The binder, a nanobody, covers a patch of strands and loops on a cupin from Bacillaceae. The surface mixes leucine and isoleucine side chains with acidic and basic ones.

Target sequence: MNIFKLTGKHITHYHSNVHSFPLALTRDAAHIQLMTLQKGNKIGLHRATTPQRLYCVSGLLEVRNESSIELVKPYHCVQWEQGELHETIALEDAQLIVIETNSFH

Starting nanobody: QVQLVESGGGLVQAGGSLRLSCAASGFTIRGKALRWYRQAPGKEREWVAAIYKSQPSGYYADSVKGRFTISRDNAKNTVYLQMNSLKPEDTAVYYCNVATPDKERGAIDYWGQGTQVTVSA

A model of the two together, with the target as the first chain:
């Protein structure tokens, strides 16, 4: 599993003042979910059927695979590969986005 | 045999300080996820503080941030929680938790039996 910080872009076109955080570019169909997870609750242990990215929007998450236990903070992503055993636990009430697809760019 | 034993709890006045210790035996704490939880009477157990392998500076629940500090001593195989500016709402049983990766379960959690902290008004 790979954990990385989202890179933001400041957008000023058309008199805008917005920060954009690109999540993914995909070549195939993607399942995309916004999820809420109350503290102490979990997305239970299972194997990824496709490559998967989980983005912490708010709160604090612990993520686990077969060899690691790590923290995922807001504006960070964890990526799991197809077939990888994984579990996600909310340390604090969390909002997260999950993207599942056969092709991340 | 894995054991975690908490100590350092007690009765303290509001504004006071306590230092909790969690001595581990049967495994090393180096490279493990190290956490403190607490449970007040009639409430669910809640996370308080953690250290992760890749993020050793410690992370804290909002309710304790700036007052509590998690640390470890790998040579003594011990986890600490320094609690300053204690409030009556910090009254709880405090539990040490160590998690280790597992190929089948993702991780195995080890829990201590807890130490009581009581903060009087």
């Amino acid at each position: 599993m790979n954990i990385f910080k989202l890179t933001g872009k400041h957008i000023t076109h058309y008199h805008s003042n917005v920060h954009s955080f690109p999540l993914a570019l995909t070549r195939d169909a993607a399942h995309i979910q916004l999820m809420t997870l109350q503290k102490g609750n979990k997305i239970g242990l299972h194997r990824a059927t496709t490559p998967q990215r989980l983005y912490c929007v708010s709160g604090l998450l612990e993520v686990r695979n077969e060899s690691s236990i790590e923290l995922v903070k807001p504006y960070h992503c964890v990526q799991w590969e197809q077939g990888e055993l994984h579990e996600t636990i909310a340390l604090e009430d969390a909002q997260l986005i999950v993207i599942e697809t056969n092709s991340f760019h | 045999q894995v054991q975690l034993v908490e100590s350092g709890g007690g009765l303290v006045q509001a504004g006071g300080s306590l230092r909790l210790s969690c001595a581990a035996s049967g495994f090393t704490i180096r490279g493990k996820a190290l956490r403190w939880y607490r449970q007040a009477p009639g409430k669910e157990r809640e996370w308080v503080a953690a250290i992760y392998k890749s993020q050793p500076s410690g992370y804290y629940a909002d309710s304790v941030k700036g007052r509590f500090t998690i640390s470890r001593d790998n040579a003594k195989n011990t986890v600490y929680l320094q609690m300053n500016s204690l409030k009556p709402e910090d009254t709880a049983v405090y539990y040490c938790n160590v998690a280790t990766p597992d190929k089948e379960r993702g991780a195995i959690d080890y829990w201590g039996q807890g130490t009581q902290v009581t903060v009087s008004a």

All complexes here are modelled, and the binding outcomes drawn from them are predictions, not measurements. Numbering runs sequentially along each chain rather than by an antibody scheme, and residues are the binder's unless marked as the target's. Each variant is built on and compared with the reference, the best design so far.

What happens with p.Gln55Met in CDR2 and p.Gly106Gln in CDR3?

Prediction: The pair is predicted to impair binding. Gln55 rests against target Leu71, which methionine only grazes. Gln106 gains contact with target Leu45, but Ala107 leaves target Arg64, so a side chain at 106 may displace its neighbour.

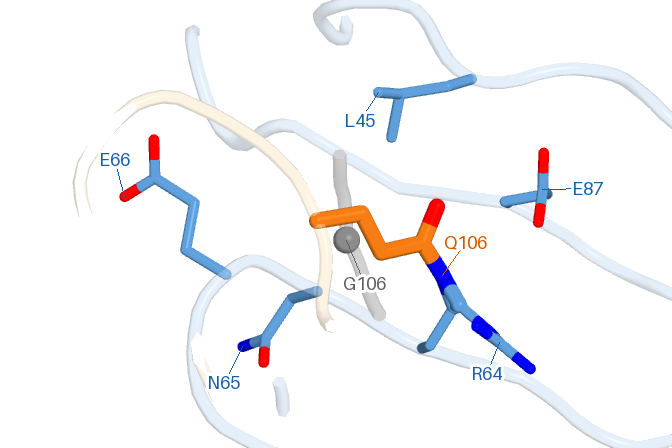
The p.Gly106Gln change near target Leu45, Arg64 and Asn65, with the old side chain gray, the new one orange and target residues blue. These views use one predicted model apiece and draw its polar contacts as dashes; the description keeps to bonds found in a majority of the models.

How do p.Tyr52Leu in CDR2 and p.Pro101His in CDR3 affect the complex?

Prediction: They are predicted to impair binding severely, and no reliable pose emerges. Tyr52 hydrogen-bonds to target Glu62 and also lies against target Ile69, Glu70, Leu71 and Leu91. Leucine has neither its hydroxyl nor its broad ring. Pro101, which sits on target Ser67, Ser68 and Ile69, goes too, so either loss could matter.

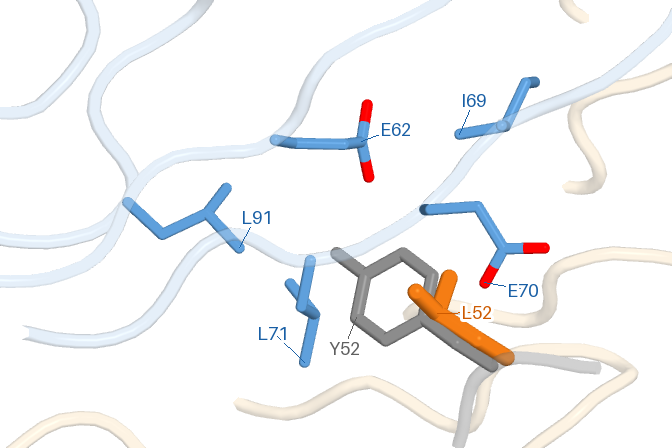
The p.Tyr52Leu change among target Glu62, Ile69, Leu71 and Leu91.

What comes of pairing p.Ser54Val in CDR2 with p.Pro101Asp?

Prediction: This variant is predicted to impair binding. Valine touches target Glu70 but cannot keep serine's hydrogen bond to it. Asp101 retains only target Ser67 among proline's partners. A new hydrogen bond from Gln55 to the backbone of target Leu71 apparently does not compensate.

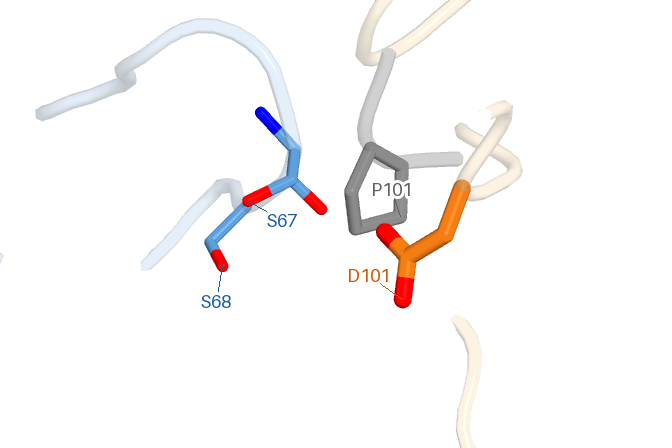
The p.Pro101Asp change beside target Ser67 and Ser68, with the old binder laid onto the new pose.

What about p.Tyr52Val and p.Tyr59Ile in CDR2, with p.Arg105Ile and p.Gly106Thr in CDR3?

Prediction: Together they are predicted to impair binding greatly. The model cannot place the binder with confidence. Positions 105 and 106 have little contact to lose, so the likelier cause is the removal of both rings: Tyr52, and Tyr59 from target Leu71 and Lys73.

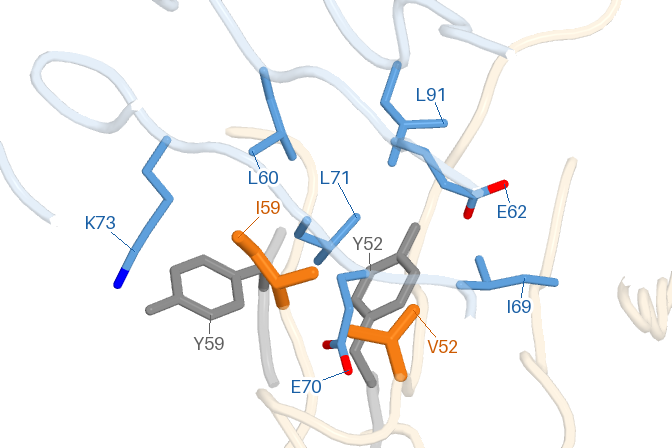
The p.Tyr52Val and p.Tyr59Ile changes near target Glu62, Leu71 and Lys73.

How do other aromatic residues, p.Tyr52His and p.Tyr59Trp, fare?

Prediction: These are predicted to impair binding sharply, leaving the pose uncertain. Histidine may be too short to reach target Glu62 as tyrosine does, and tryptophan may crowd target Leu71.

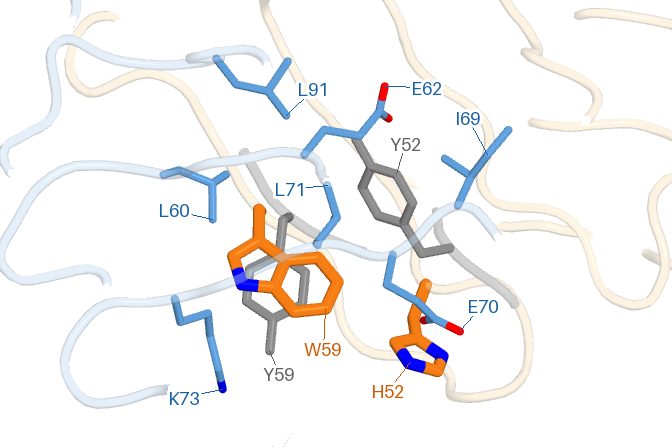
The p.Tyr52His and p.Tyr59Trp changes near target Glu62, Leu71 and Lys73.

What follows from p.Ala33Ile in CDR1, combined with p.Tyr52Leu, p.Thr100Ser and p.Gly106Lys?

Prediction: The set is predicted to impair binding heavily, with no dependable pose. Ala33 already meets target Ile69, so isoleucine may not fit, while Thr100 and Gly106 only skim the target. Every variant so far without a reliable pose lacks Tyr52, which makes that loss the main suspect.

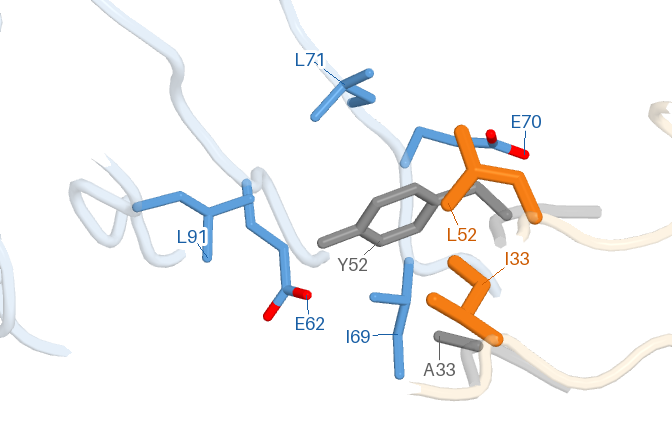
The p.Tyr52Leu and p.Ala33Ile changes near target Glu62 and Ile69, with the variant laid onto the earlier design's pose.

What do p.Tyr59Phe and, in CDR3, p.Asp102Ala do?

Prediction: They are predicted to improve binding, and both enter the reference. Asp102 hovers by target Glu66, another acid. Neutral Ala102 settles against target Leu45, Arg64, Asn65 and Leu85, with a backbone-to-backbone hydrogen bond to target Asn65. Glu104 gains a salt bridge to target Arg47, and the Thr100 backbone bonds to target Arg64. Phe59 keeps target Leu71 but leaves target Lys73. Removing the charge plausibly lets CDR3 approach, though neither change is tested alone.

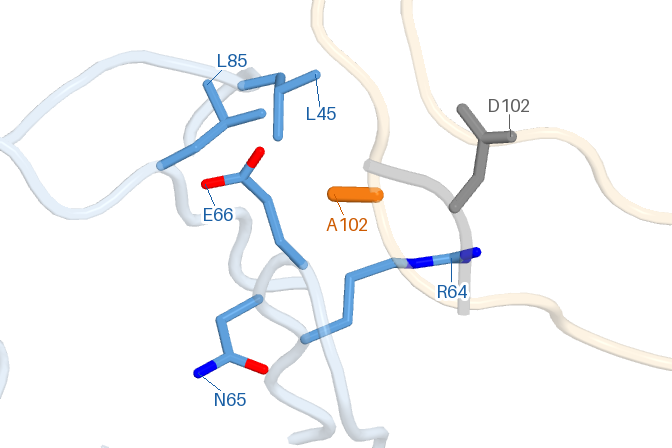
The p.Asp102Ala change among target Leu45, Arg64, Asn65, Glu66 and Leu85.

What is the effect of p.Ser54Tyr with p.Ala99Val in CDR3?

Prediction: The two are predicted to impair binding markedly. Tyr54 touches target Glu70 without serine's hydrogen bond. Val99 presses more closely on target Ile69, but Ala102 leaves target Leu85, and framework Asp62 loses its backbone hydrogen bond with target Glu92. The added bulk may shift the whole binder.

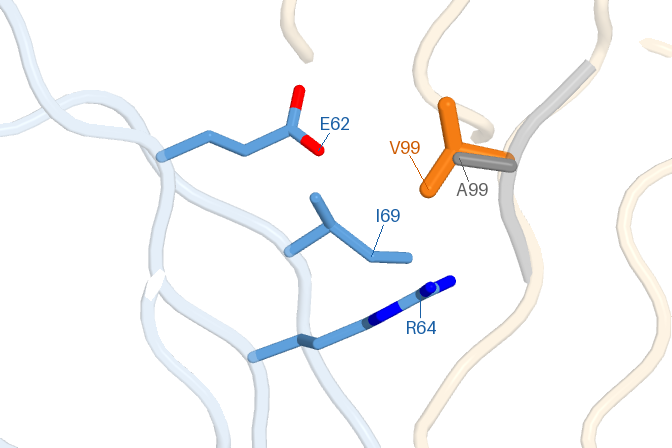
The p.Ala99Val change near target Glu62, Arg64 and Ile69.

How does the binder respond to p.Ser54Arg, p.Phe59Ile, p.Pro101Trp and p.Glu104Asn?

Prediction: This combination is predicted to impair binding. Trp101 spreads over target Leu45, Asn65, Glu66 and Leu85, and Ile59 adds target Leu60. However, Arg54 forms no salt bridge with target Glu70 and loses the hydrogen bond, while Asn104 gives up target Arg47. The Asp62 and Thr100 backbone bonds also go. Extra packing seems not to repay these polar losses.

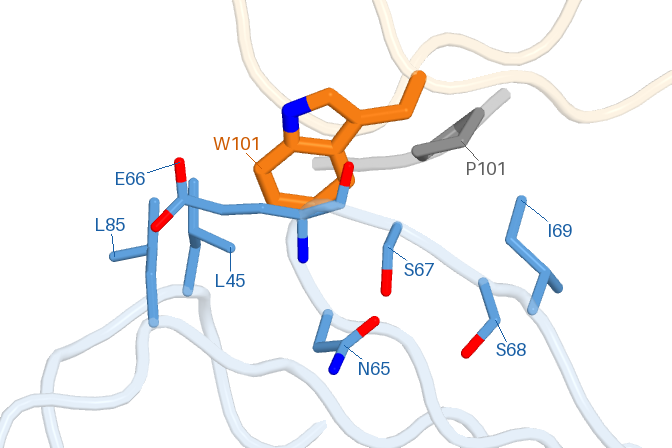
The p.Pro101Trp change near target Leu45, Asn65, Glu66 and Leu85.

What results from p.Tyr52Lys and p.Thr100Glu?

Prediction: The pair is predicted to impair binding drastically, and no trustworthy pose is found. Lysine could in principle pair with target Glu62, but offers no ring to cover target Ile69 and Leu71. Thr100 binds target Arg64 through its backbone, so the effect of glutamate there is unclear.

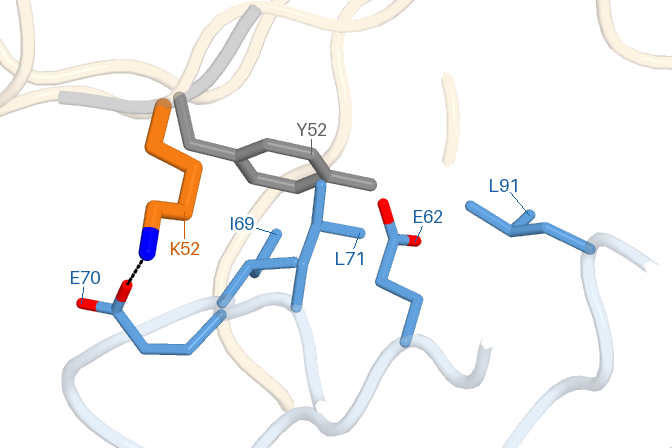
The p.Tyr52Lys change among target Glu62, Ile69, Glu70 and Leu71.

What happens when CDR3 takes p.Lys103Pro, p.Gly106Leu, p.Ala107Ser and p.Ile108Arg?

Prediction: The four are predicted to impair binding. Ser107 lacks alanine's contact with target Arg64, Leu106 and Arg108 find no lasting partner, and Pro103 only brushes target Leu85. The salt bridge from Glu104 to target Arg47 also breaks, suggesting that this stretch pulls away.

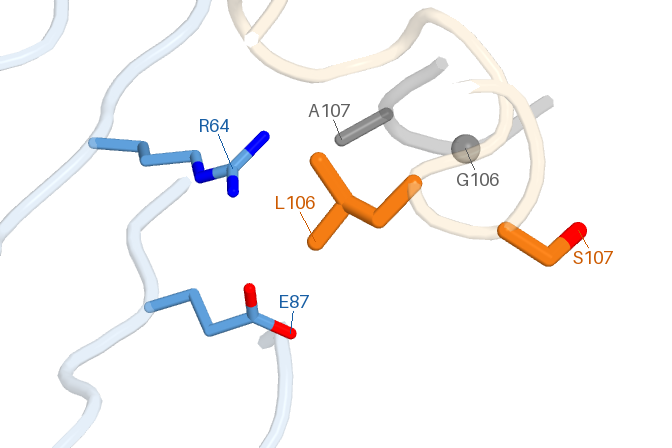
The p.Ala107Ser and p.Gly106Leu changes near target Arg64 and Glu87, with the old binder laid onto the new pose.

How do p.Gln55Ser, p.Phe59Gln, p.Thr100Val and p.Glu104Ile act together?

Prediction: They are predicted to improve binding, and all are carried forward. Gln59 still lies on target Leu71, so that contact needs no ring. Ile104 trades the salt bridge for a backbone hydrogen bond with target Glu66, removing an acid from beside it. Ser55 and Val100 make only faint contact, and the bond from position 100 to target Arg64 goes. Ala102 loses some packing, but Tyr52 regains target Leu91 and Ser54 adds a backbone bond to target Glu70. CDR2 may be better seated.

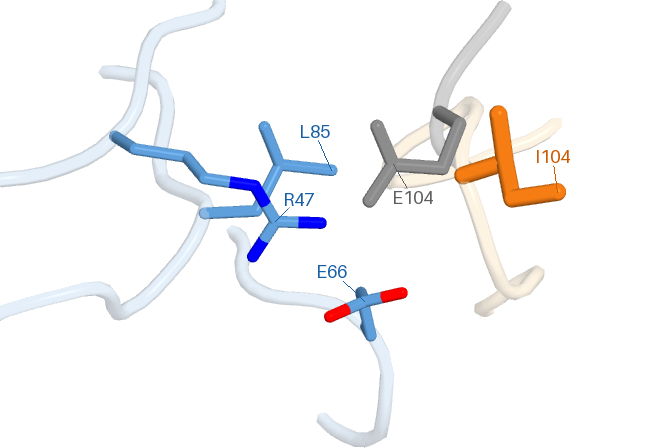
The p.Glu104Ile change near target Arg47, Glu66 and Leu85.

What about p.Arg35Lys in CDR1 with p.Ile104Asn?

Prediction: This variant is predicted to improve binding and becomes the reference. Lys35, like arginine, forms a salt bridge with target Glu62 while close to the positive target Arg64. Asn104 keeps the backbone bond with target Glu66. These unchanged contacts do not explain the gain.

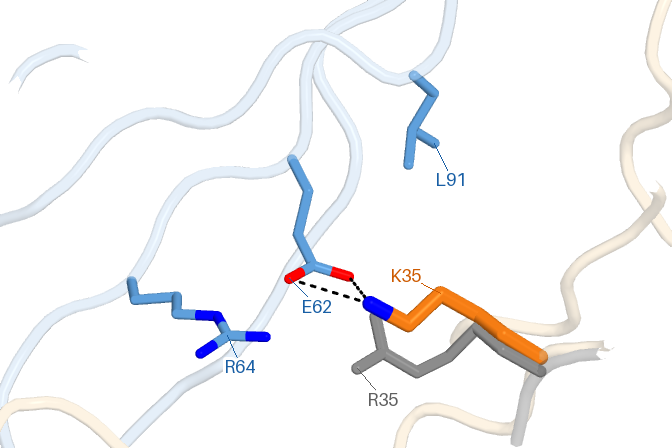
The p.Arg35Lys change near target Glu62, Arg64 and Leu91.

What comes of p.Ser54Gly, p.Val100Arg, p.Asn104His and p.Gly106Glu?

Prediction: The group is predicted to impair binding. Gly54 keeps the backbone bond to target Glu70 but has no hydroxyl for the other one. His104 lets go of target Glu66, Glu106 merely skims target Leu45, and Ala107 leaves target Ile69. Backbone bonds from Arg100 to target Arg64 and from Ala102 to target Asn65 appear insufficient in exchange.

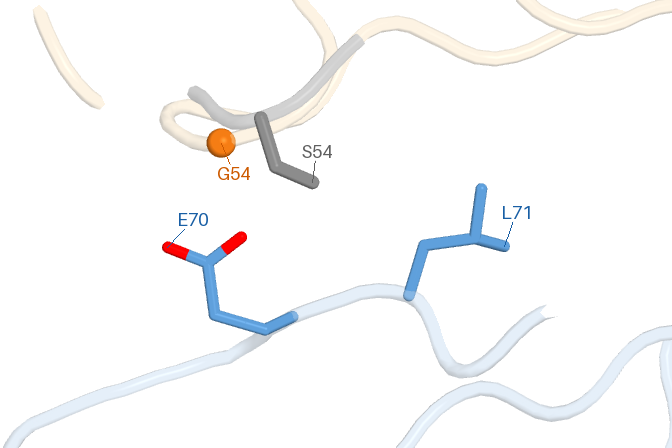
The p.Ser54Gly change beside target Glu70 and Leu71.

How do two asparagines, p.Lys35Asn and p.Ala102Asn, fare?

Prediction: They are predicted to impair binding. Short, neutral Asn35 cannot form lysine's salt bridge with target Glu62. Position 102 only grazes target Glu66 before and after, so the lost charge pair probably dominates, despite the relief of repulsion from target Arg64.

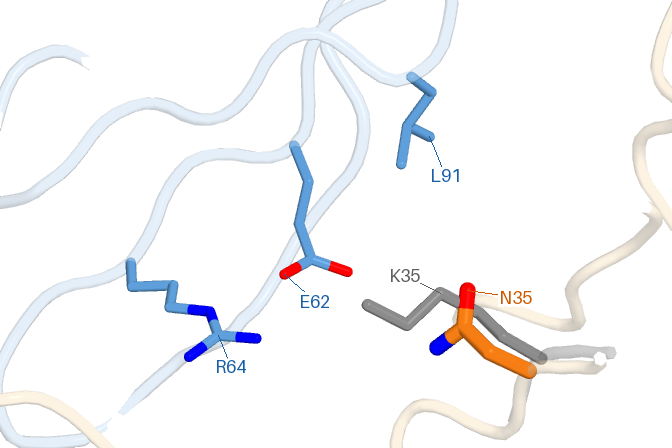
The p.Lys35Asn change near target Glu62, Arg64 and Leu91.

What is the effect of p.Ala33Met and p.Gly106Phe?

Prediction: These changes are predicted to impair binding substantially. Met33 keeps alanine's contact with target Ile69, and Phe106 lies against target Leu45, Arg64, Asn65 and Glu87. Yet Pro101, Asn104 and Ala107 lose target Ser68, Glu66 and Ile69 respectively, as though the larger side chains wedge CDR3 out of place.

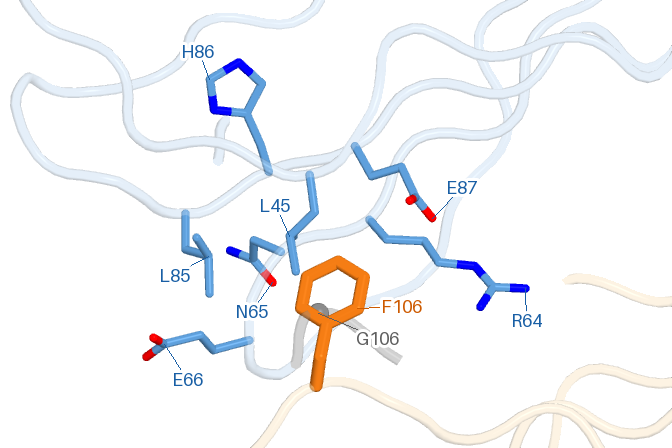
The p.Gly106Phe change among target Leu45, Arg64, Asn65 and Glu87.

What follows from p.Lys35Arg, p.Gln59Tyr, p.Val100Phe and p.Asn104Ile?

Prediction: The variant is predicted to impair binding strongly. Arg35 preserves the salt bridge, but Tyr59 exchanges target Leu60 for target Lys73, and Ile104 lacks the bond to target Glu66. Phe100 gains a backbone bond to target Arg64, while Tyr52 leaves target Leu91 and Ser54 loses its backbone bond to target Glu70. The binder may be tilting toward CDR3 at the expense of CDR2.

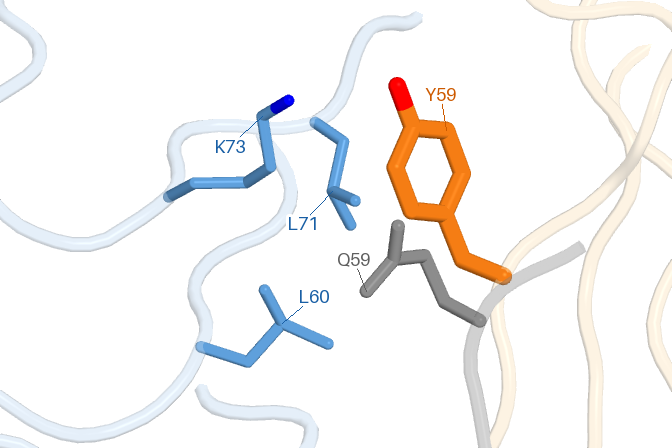
The p.Gln59Tyr change near target Leu60, Leu71 and Lys73.

The best design carries p.Arg35Lys, p.Gln55Ser, p.Tyr59Gln, p.Thr100Val, p.Asp102Ala and p.Glu104Asn. Its interface is modelled with confidence, and it is predicted to bind far better than the start.

Final nanobody: QVQLVESGGGLVQAGGSLRLSCAASGFTIRGKALKWYRQAPGKEREWVAAIYKSSPSGQYADSVKGRFTISRDNAKNTVYLQMNSLKPEDTAVYYCNVAVPAKNRGAIDYWGQGTQVTVSA

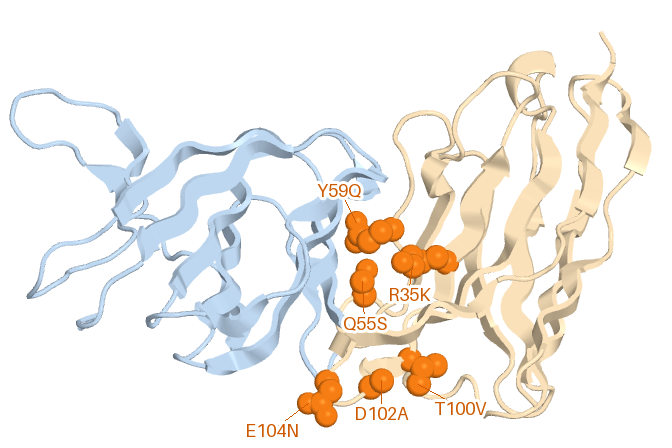
The whole final complex, with the target pale blue, the binder pale orange and side chains that differ from the start as orange spheres.

What does this target want from a binder? Because changes come in groups, each preference is an inference. The predictions favor tyrosine at 52, covering target Ile69, Leu71 and Leu91 while bonding to target Glu62. They also favor a positive side chain at 35 for that same glutamate, serine at 54 for target Glu70, and proline at 101 against target Ser67 to Ile69. Glutamine suffices at 59.

Some contacts come from positions never varied: framework Trp47 lies on target Leu60, Leu91 and Glu92, and Glu46 and Asp109 form salt bridges with target Lys39 and Arg64 respectively.

Elsewhere, the predictions favor small residues, with alanine at 33, 99 and 107 and glycine at 106, and uncharged ones at 102 and 104 near target Glu66. They weigh against replacing Tyr52, and against bulk that gains local contact at the cost of existing hydrogen bonds.